# Side-chain changes in a minibinder against a bacterial ester cyclase

The site on this bacterial ester cyclase poses a mixed chemical problem: its strands present nonpolar and aromatic side chains beside charged ones. A binder must cover the former without leaving the latter short of water or polar partners.

Target sequence: MTNIERNRAIVTAYVEALNAGEFDRLVALFAPDARIQGVTGAGGLDFAMPIWKQLYEGLNMRLEVQEMVAEGNRVAVRYHEHGRWTGPFLGFSEPTGKTYELVAMEWFELENSRIAGRWGARDGAAQARQLGFPAPAAPVGKTAAAA

The starting design is a 78-residue minibinder that lays two helices across the site.

Starting sequence: SSSFASDEQQDEFAQQFQMMMSYFKRRLKKSDDEEDRERIKRIAQDFFNFFRQQLPNYEFSLSFDGNKLSFSVKRKKS

Computed backbone of the complex, before any changes:
Amino acid sequence: MTNIERNRAIVTAYVEALNAGEFDRLVALFAPDARIQGVTGAGGLDFAMPIWKQLYEGLNMRLEVQEMVAEGNRVAVRYHEHGRWTGPFLGFSEPTGKTYELVAMEWFELENSRIAGRWGARDGAAQARQLGFPAPAAPVGKTAAAA
Amino acid sequence: SSSFASDEQQDEFAQQFQMMMSYFKRRLKKSDDEEDRERIKRIAQDFFNFFRQQLPNYEFSLSFDGNKLSFSVKRKKS
């Protein structure tokens, strides 16, 4: 298995674990000191875990890989993201049951067969519009809602 | 939440954003297949459009000329 094939497989496993809500499997894919950045800020696994759980449980988020480009120790992914707002999510405590779909993307750094860094973005304007969030001030990334 | 990443987090992210765009620039230059080139351009455009929103302290440009991707990421002057 080439380094590129391994890195693609690790990122595929990350997506599968997120979509299944299998957070022990998810954490196991990361280096213990991984740097994880999203719209709401940055930190390690302790920062990311509650956000991932809220995306899964509160938004029922599902990621569908549309494009994946891997070279060297990097993987770039573009997703179709969809879900339904049914539970508390990142400071928004009054779910509406509305569905959403948007473009999301992630950039991964792989080292020693583990994710050493992850940076994510999404179409935050689409998310806010579809779910009824206040739009963030430009050029802010996102609230928790856009993580 | 309305919180931004700190200035330090933005500067680290700007380095990663520059790596992202340089990566797409190299991949586009190396591509021999029109379908692959269009895929790379599409990904690069979306990365540019949505990741730069997390970098309020920075200015950006992106252009394509054939297989050439050109971009800039510069900290705004104070």

All structures here are computed, and every binding outcome is inferred from them, not measured. Each round changes the baseline, meaning the best design so far. Target residues are labelled as such, and all others belong to the binder.

## Round 1: Lys19 and Tyr51

Once lysine in place of Met19 and tyrosine in place of Phe51 are introduced, the predicted interaction strengthens. On helix 2, Tyr51 stays against target Gly120 and Ala121, but trades target Met105 and Trp119 for packing and a hydrogen bond with target Gln37. Position 19, on helix 1, only grazes the target either way. The new hydroxyl may help, but neither change is isolated. Both are carried forward.

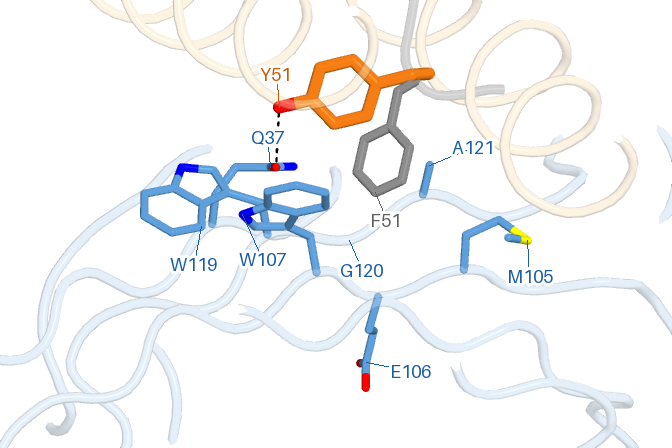
Tyrosine (orange) in place of Phe51 (gray), with target residues including Gln37, Gly120 and Ala121 in blue. In every panel, a dashed line is a polar contact in that particular model; the text follows the consensus of the predictions, so the two can differ.

## Round 2: Thr13 and Tyr54

With threonine in place of Phe13 and tyrosine in place of Gln54, the binder is predicted to fall far short of the baseline. On helix 1, Thr13 loses the ring's packing against target Gln37, Gly41 and Ala42. On helix 2, Tyr54 meets target Val39 but gives up a hydrogen bond to the target Gly120 backbone. Either loss could be responsible.

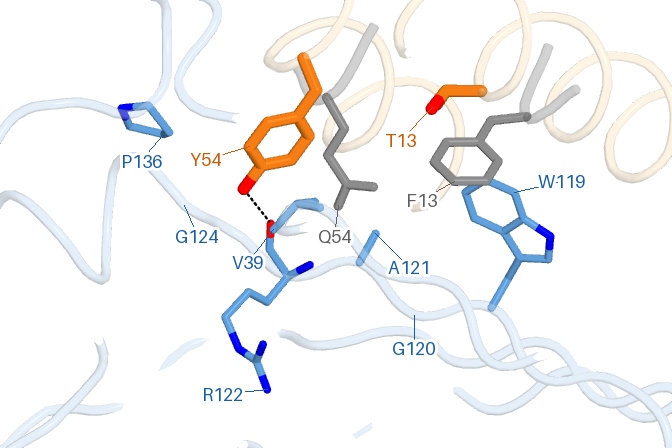
Tyrosine in place of Gln54 and threonine in place of Phe13, with target Val39, Trp119 and Gly120.

## Round 3: Asp12 and Leu47

The variant with aspartate in place of Glu12 and leucine in place of Phe47 shows a large loss in predicted affinity. In the baseline, Glu12 forms a salt bridge with target Arg35, and Phe47 on helix 2 covers target Met105, Glu106 and Trp107. The variant cannot be placed reliably, so its contacts are unknown.

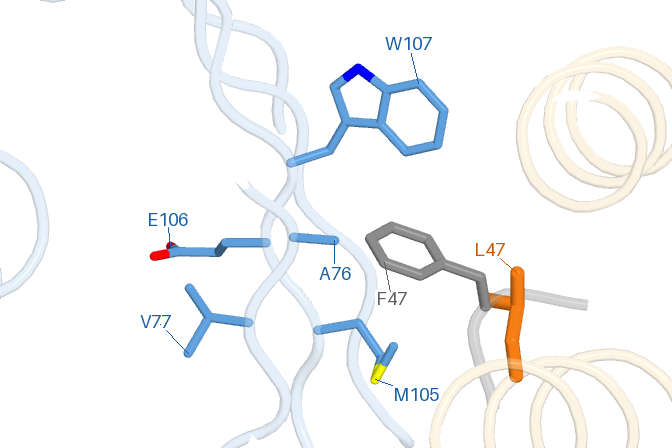
Leucine in place of Phe47, with target Met105, Glu106 and Trp107.

## Round 4: Leu43 and Tyr50

Once helix 2 carries leucine in place of Ile43 and tyrosine in place of Phe50, the modelled interaction persists about unaltered. Leu43 keeps target Val69, leaves target Met105, and reaches target Glu67, Val77 and Arg78. Tyr50 retains target Val103, Arg122 and Asp123. These similar side chains seem merely to redistribute packing, and neither is kept.

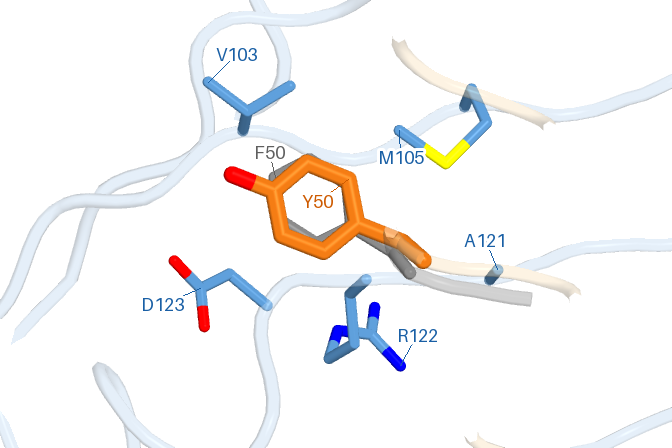
Tyrosine in place of Phe50, with target Val103, Met105 and Arg122.

## Round 5: Tyr3 and Asn13

With tyrosine in place of Ser3 and asparagine in place of Phe13, the binder is expected to roughly match the baseline. Tyr3, in a loop, settles against target Val39, Thr40 and Leu90, where serine hardly made contact. Asn13 loses the ring's packing, and the hydrogen bonds of Tyr51 and Gln54 disappear. Gains may offset losses, and the baseline stands.

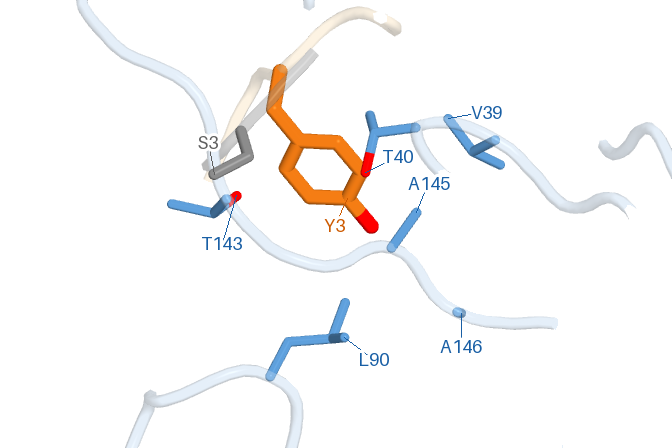
Tyrosine in place of Ser3, with target Val39, Thr40 and Leu90, and the old binder overlaid on the new pose.

## Round 6: Gly53

Glycine in place of Gln53 gives essentially no change in computed affinity. The glutamine only brushes target residues 122 to 125, so glycine, which makes no lasting contact, probably forfeits little. Gln53 stays.

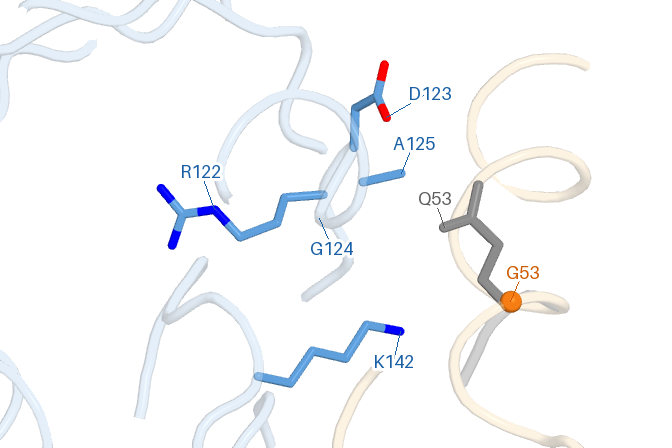
Glycine in place of Gln53, with target Arg122 through Ala125.

## Round 7: Leu5

Once leucine is introduced in place of Ala5, the predicted interaction stays about the same. Both loop residues merely skim target Thr40 and Gly41, so the added nonpolar bulk apparently finds nowhere to bury itself. The change is dropped.

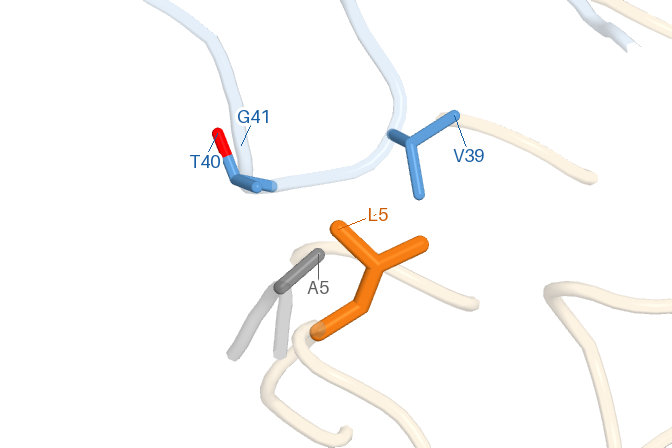
Leucine in place of Ala5, with target Val39, Thr40 and Gly41.

## Round 8: Leu16 and Met47

With leucine in place of Gln16 and methionine in place of Phe47, the binder is predicted to underperform the baseline severely. Gln16, on helix 1, hydrogen-bonds to target Glu109, which a leucine side chain cannot do, and methionine lacks the flat ring that meets target Trp107. No dependable pose emerges, and the two effects cannot be separated.

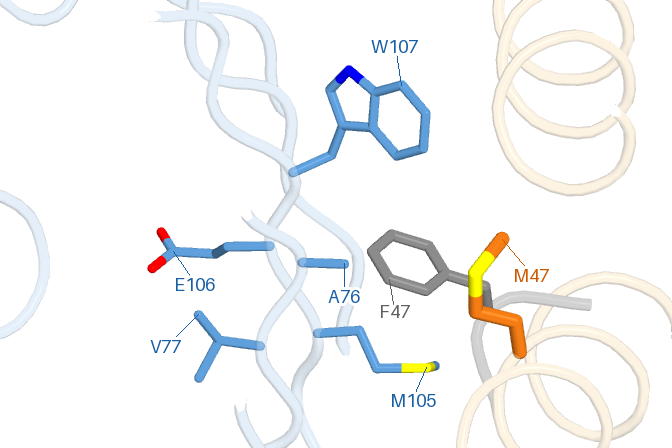
Methionine in place of Phe47, with target Met105, Glu106 and Trp107.

## Round 9: Ser5 and Ser50

Serine in place of both Ala5 and Phe50 brings a large loss in predicted affinity. Neither serine holds a contact, and Gln54 loses its hydrogen bond. Ala5 is peripheral, whereas Phe50 covers target Val103 and residues 121 to 123, so removing the ring is the likelier cause.

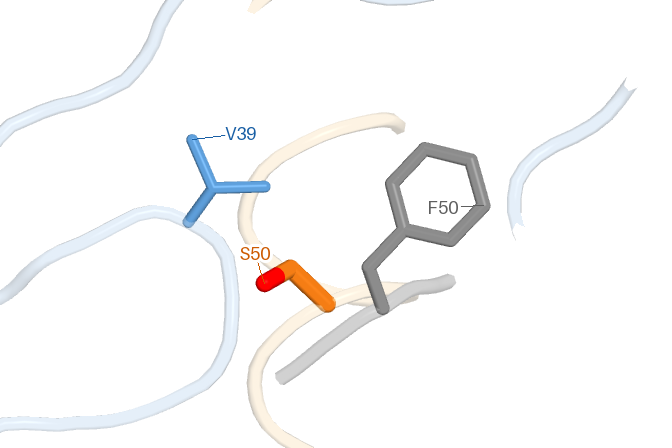
Serine in place of Phe50, with target Val39, and the old binder overlaid on the new pose.

## Round 10: Val47

Once valine is introduced in place of Phe47, the modelled interaction weakens sharply. Valine reaches target Met105 but no longer target Glu106 or Trp107. This isolated change suggests that the site needs the broad ring, consistent with the leucine and methionine variants.

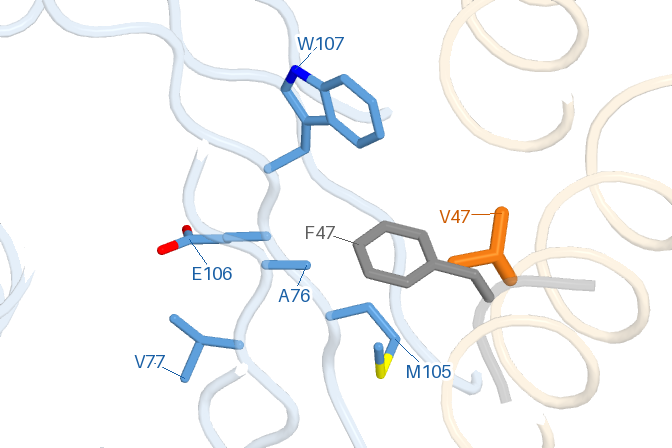
Valine in place of Phe47, with target Met105, Glu106 and Trp107.

## Round 11: Lys27

With lysine in place of Arg27, the binder is expected to underperform the baseline. On helix 1, lysine preserves the salt bridge with target Glu71 and adds packing against target Val69. These contacts do not explain the decline.

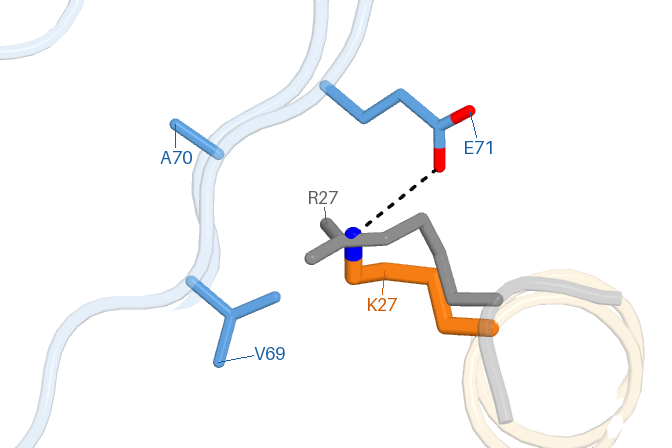
Lysine in place of Arg27, with target Val69, Ala70 and Glu71.

## Round 12: Phe23

Phenylalanine in place of Tyr23 yields a gain in predicted affinity. This helix 1 ring still lies against target Val69, Glu71, Arg74 and Trp107, and adds target Ala70. The pose shifts, and Gln16 gains hydrogen bonds to target Arg74 and Trp107. Shedding a hydroxyl, which is costly to bury, may let the helix seat better. The change joins the baseline.

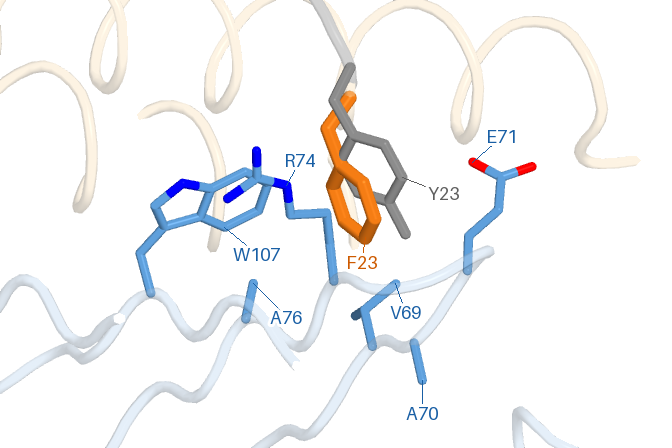
Phenylalanine in place of Tyr23, with target Val69, Ala70, Arg74 and Trp107.

## Round 13: Tyr54 and Val56

Once tyrosine in place of Gln54 and valine in place of Pro56 are introduced, the predicted interaction weakens greatly. Tyr54 loses the hydrogen bond to target Gly120, loop residue 56 leaves target Pro139, and the pose moves. Both Tyr54 variants fare poorly, which casts suspicion on it without isolating it.

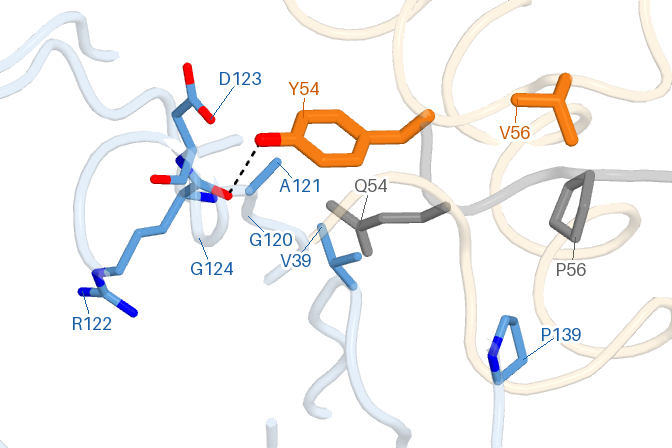
Tyrosine in place of Gln54 and valine in place of Pro56, with target Val39, Gly120 and Pro139.

## Round 14: Ile50

With isoleucine in place of Phe50, the binder is predicted to roughly equal the baseline. Isoleucine keeps target Met105, Arg122 and Asp123, exchanging target Val103 for target Ala121. Given the tyrosine and serine variants, bulk seems to matter more here than aromaticity. Phe50 stays.

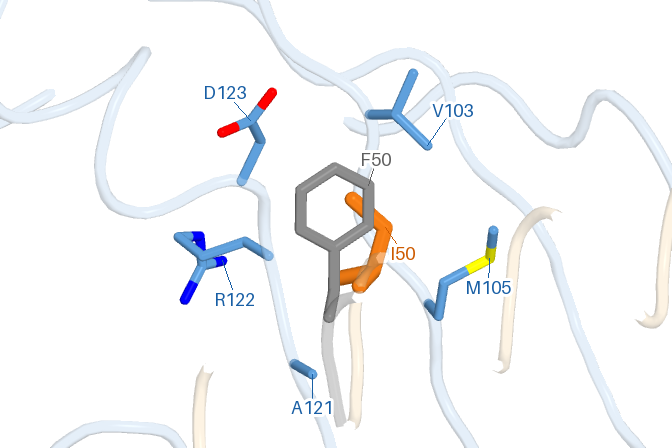
Isoleucine in place of Phe50, with target Met105, Ala121 and Arg122.

## Round 15: Lys2 and Phe51

The variant with lysine in place of Ser2 and phenylalanine in place of Tyr51 shows little change in computed affinity. Position 2 has no stable contact either way. Phe51 preserves the ring's packing but loses the hydrogen bonds that Tyr51 now makes to the backbone of target Met105, Trp107 and Trp119. The hydroxyl thus seems dispensable in this pose. Neither change is kept.

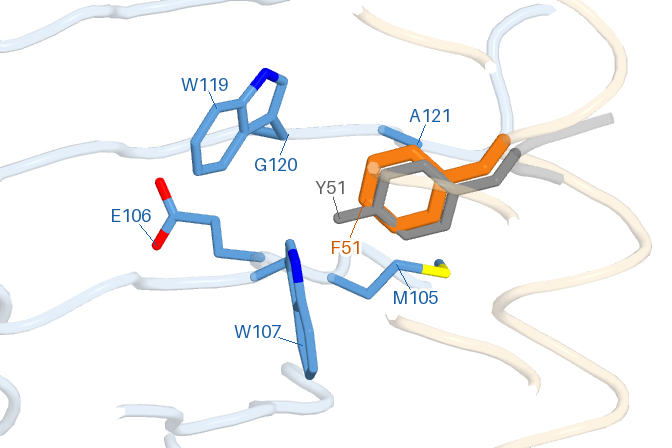
Phenylalanine in place of Tyr51, with target Met105, Trp107 and Trp119.

## Round 16: Ala27

Once alanine is introduced in place of Arg27, the modelled interaction weakens. Arginine rests against target Val69 and Glu71, while alanine scarcely reaches the former. Since lysine also falls short, arginine's shape may matter beyond its charge.

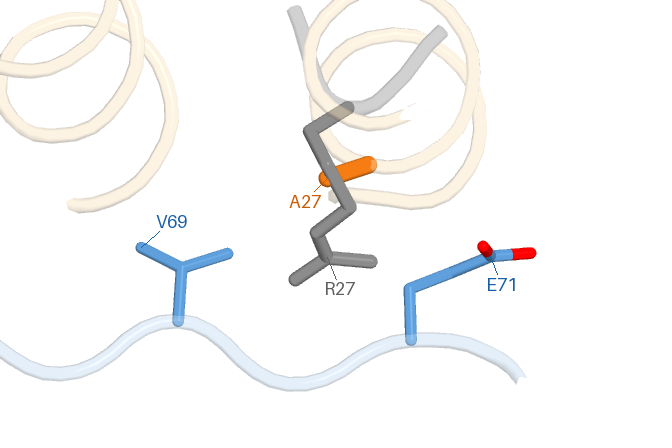
Alanine in place of Arg27, with target Val69 and Glu71.

## Round 17: Tyr24

With tyrosine in place of Phe24, the binder is predicted to trail the baseline by a wide margin. Either ring on helix 1 contacts target Ala76, but the pose shifts, Gln16 loses its hydrogen bonds, and Phe13 leaves target Trp119. This nonpolar spot may lack room or a partner for a hydroxyl.

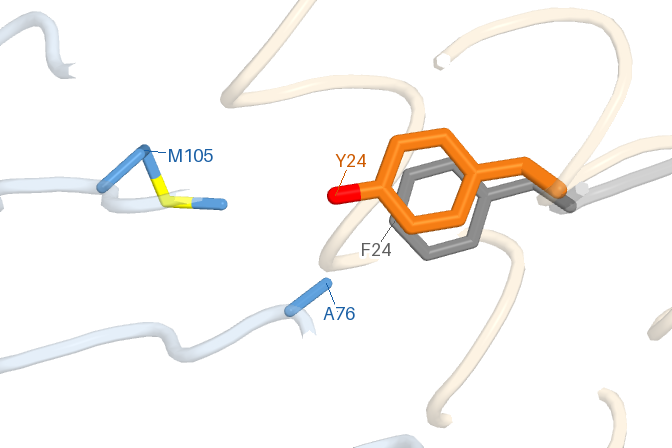
Tyrosine in place of Phe24, with target Ala76 and Met105.

## What the target wants from a binder

The best design carries lysine in place of Met19, phenylalanine in place of Tyr23 and tyrosine in place of Phe51. It is predicted to bind far better than the start, with a confidently modelled interface.

Final sequence: SSSFASDEQQDEFAQQFQKMMSFFKRRLKKSDDEEDRERIKRIAQDFFNFYRQQLPNYEFSLSFDGNKLSFSVKRKKS

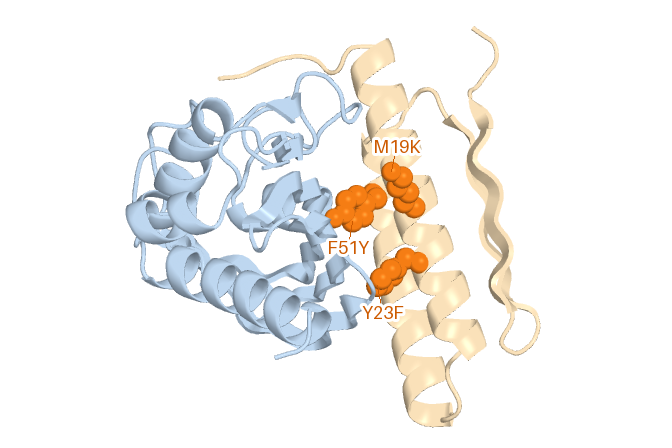
The final complex, with the target pale blue, the binder pale orange and the changed side chains as orange spheres.

The predictions favor a nonpolar core of phenylalanines at positions 23, 24 and 47, covering target Val69, Ala76, Met105 and Trp107. Beside it, position 50 accepts phenylalanine, tyrosine or isoleucine, and position 51 either ring.

Around this core they favor arginine at 27 and, less certainly, hydrogen-bonding glutamines at 16 and 54. The final model also pairs Glu12 with target Arg35, Arg26 and Lys30 with target Glu71, Arg39 with target Glu67, and Asp46 with target Arg78, though none of these salt bridges is tested alone. Changes at peripheral positions 5 and 53 offer no predicted gain.

The predictions argue against a hydroxyl at 23 or especially 24, a smaller or nonaromatic side chain at 47, lysine or alanine at 27, and probably serine at 50 or tyrosine at 54.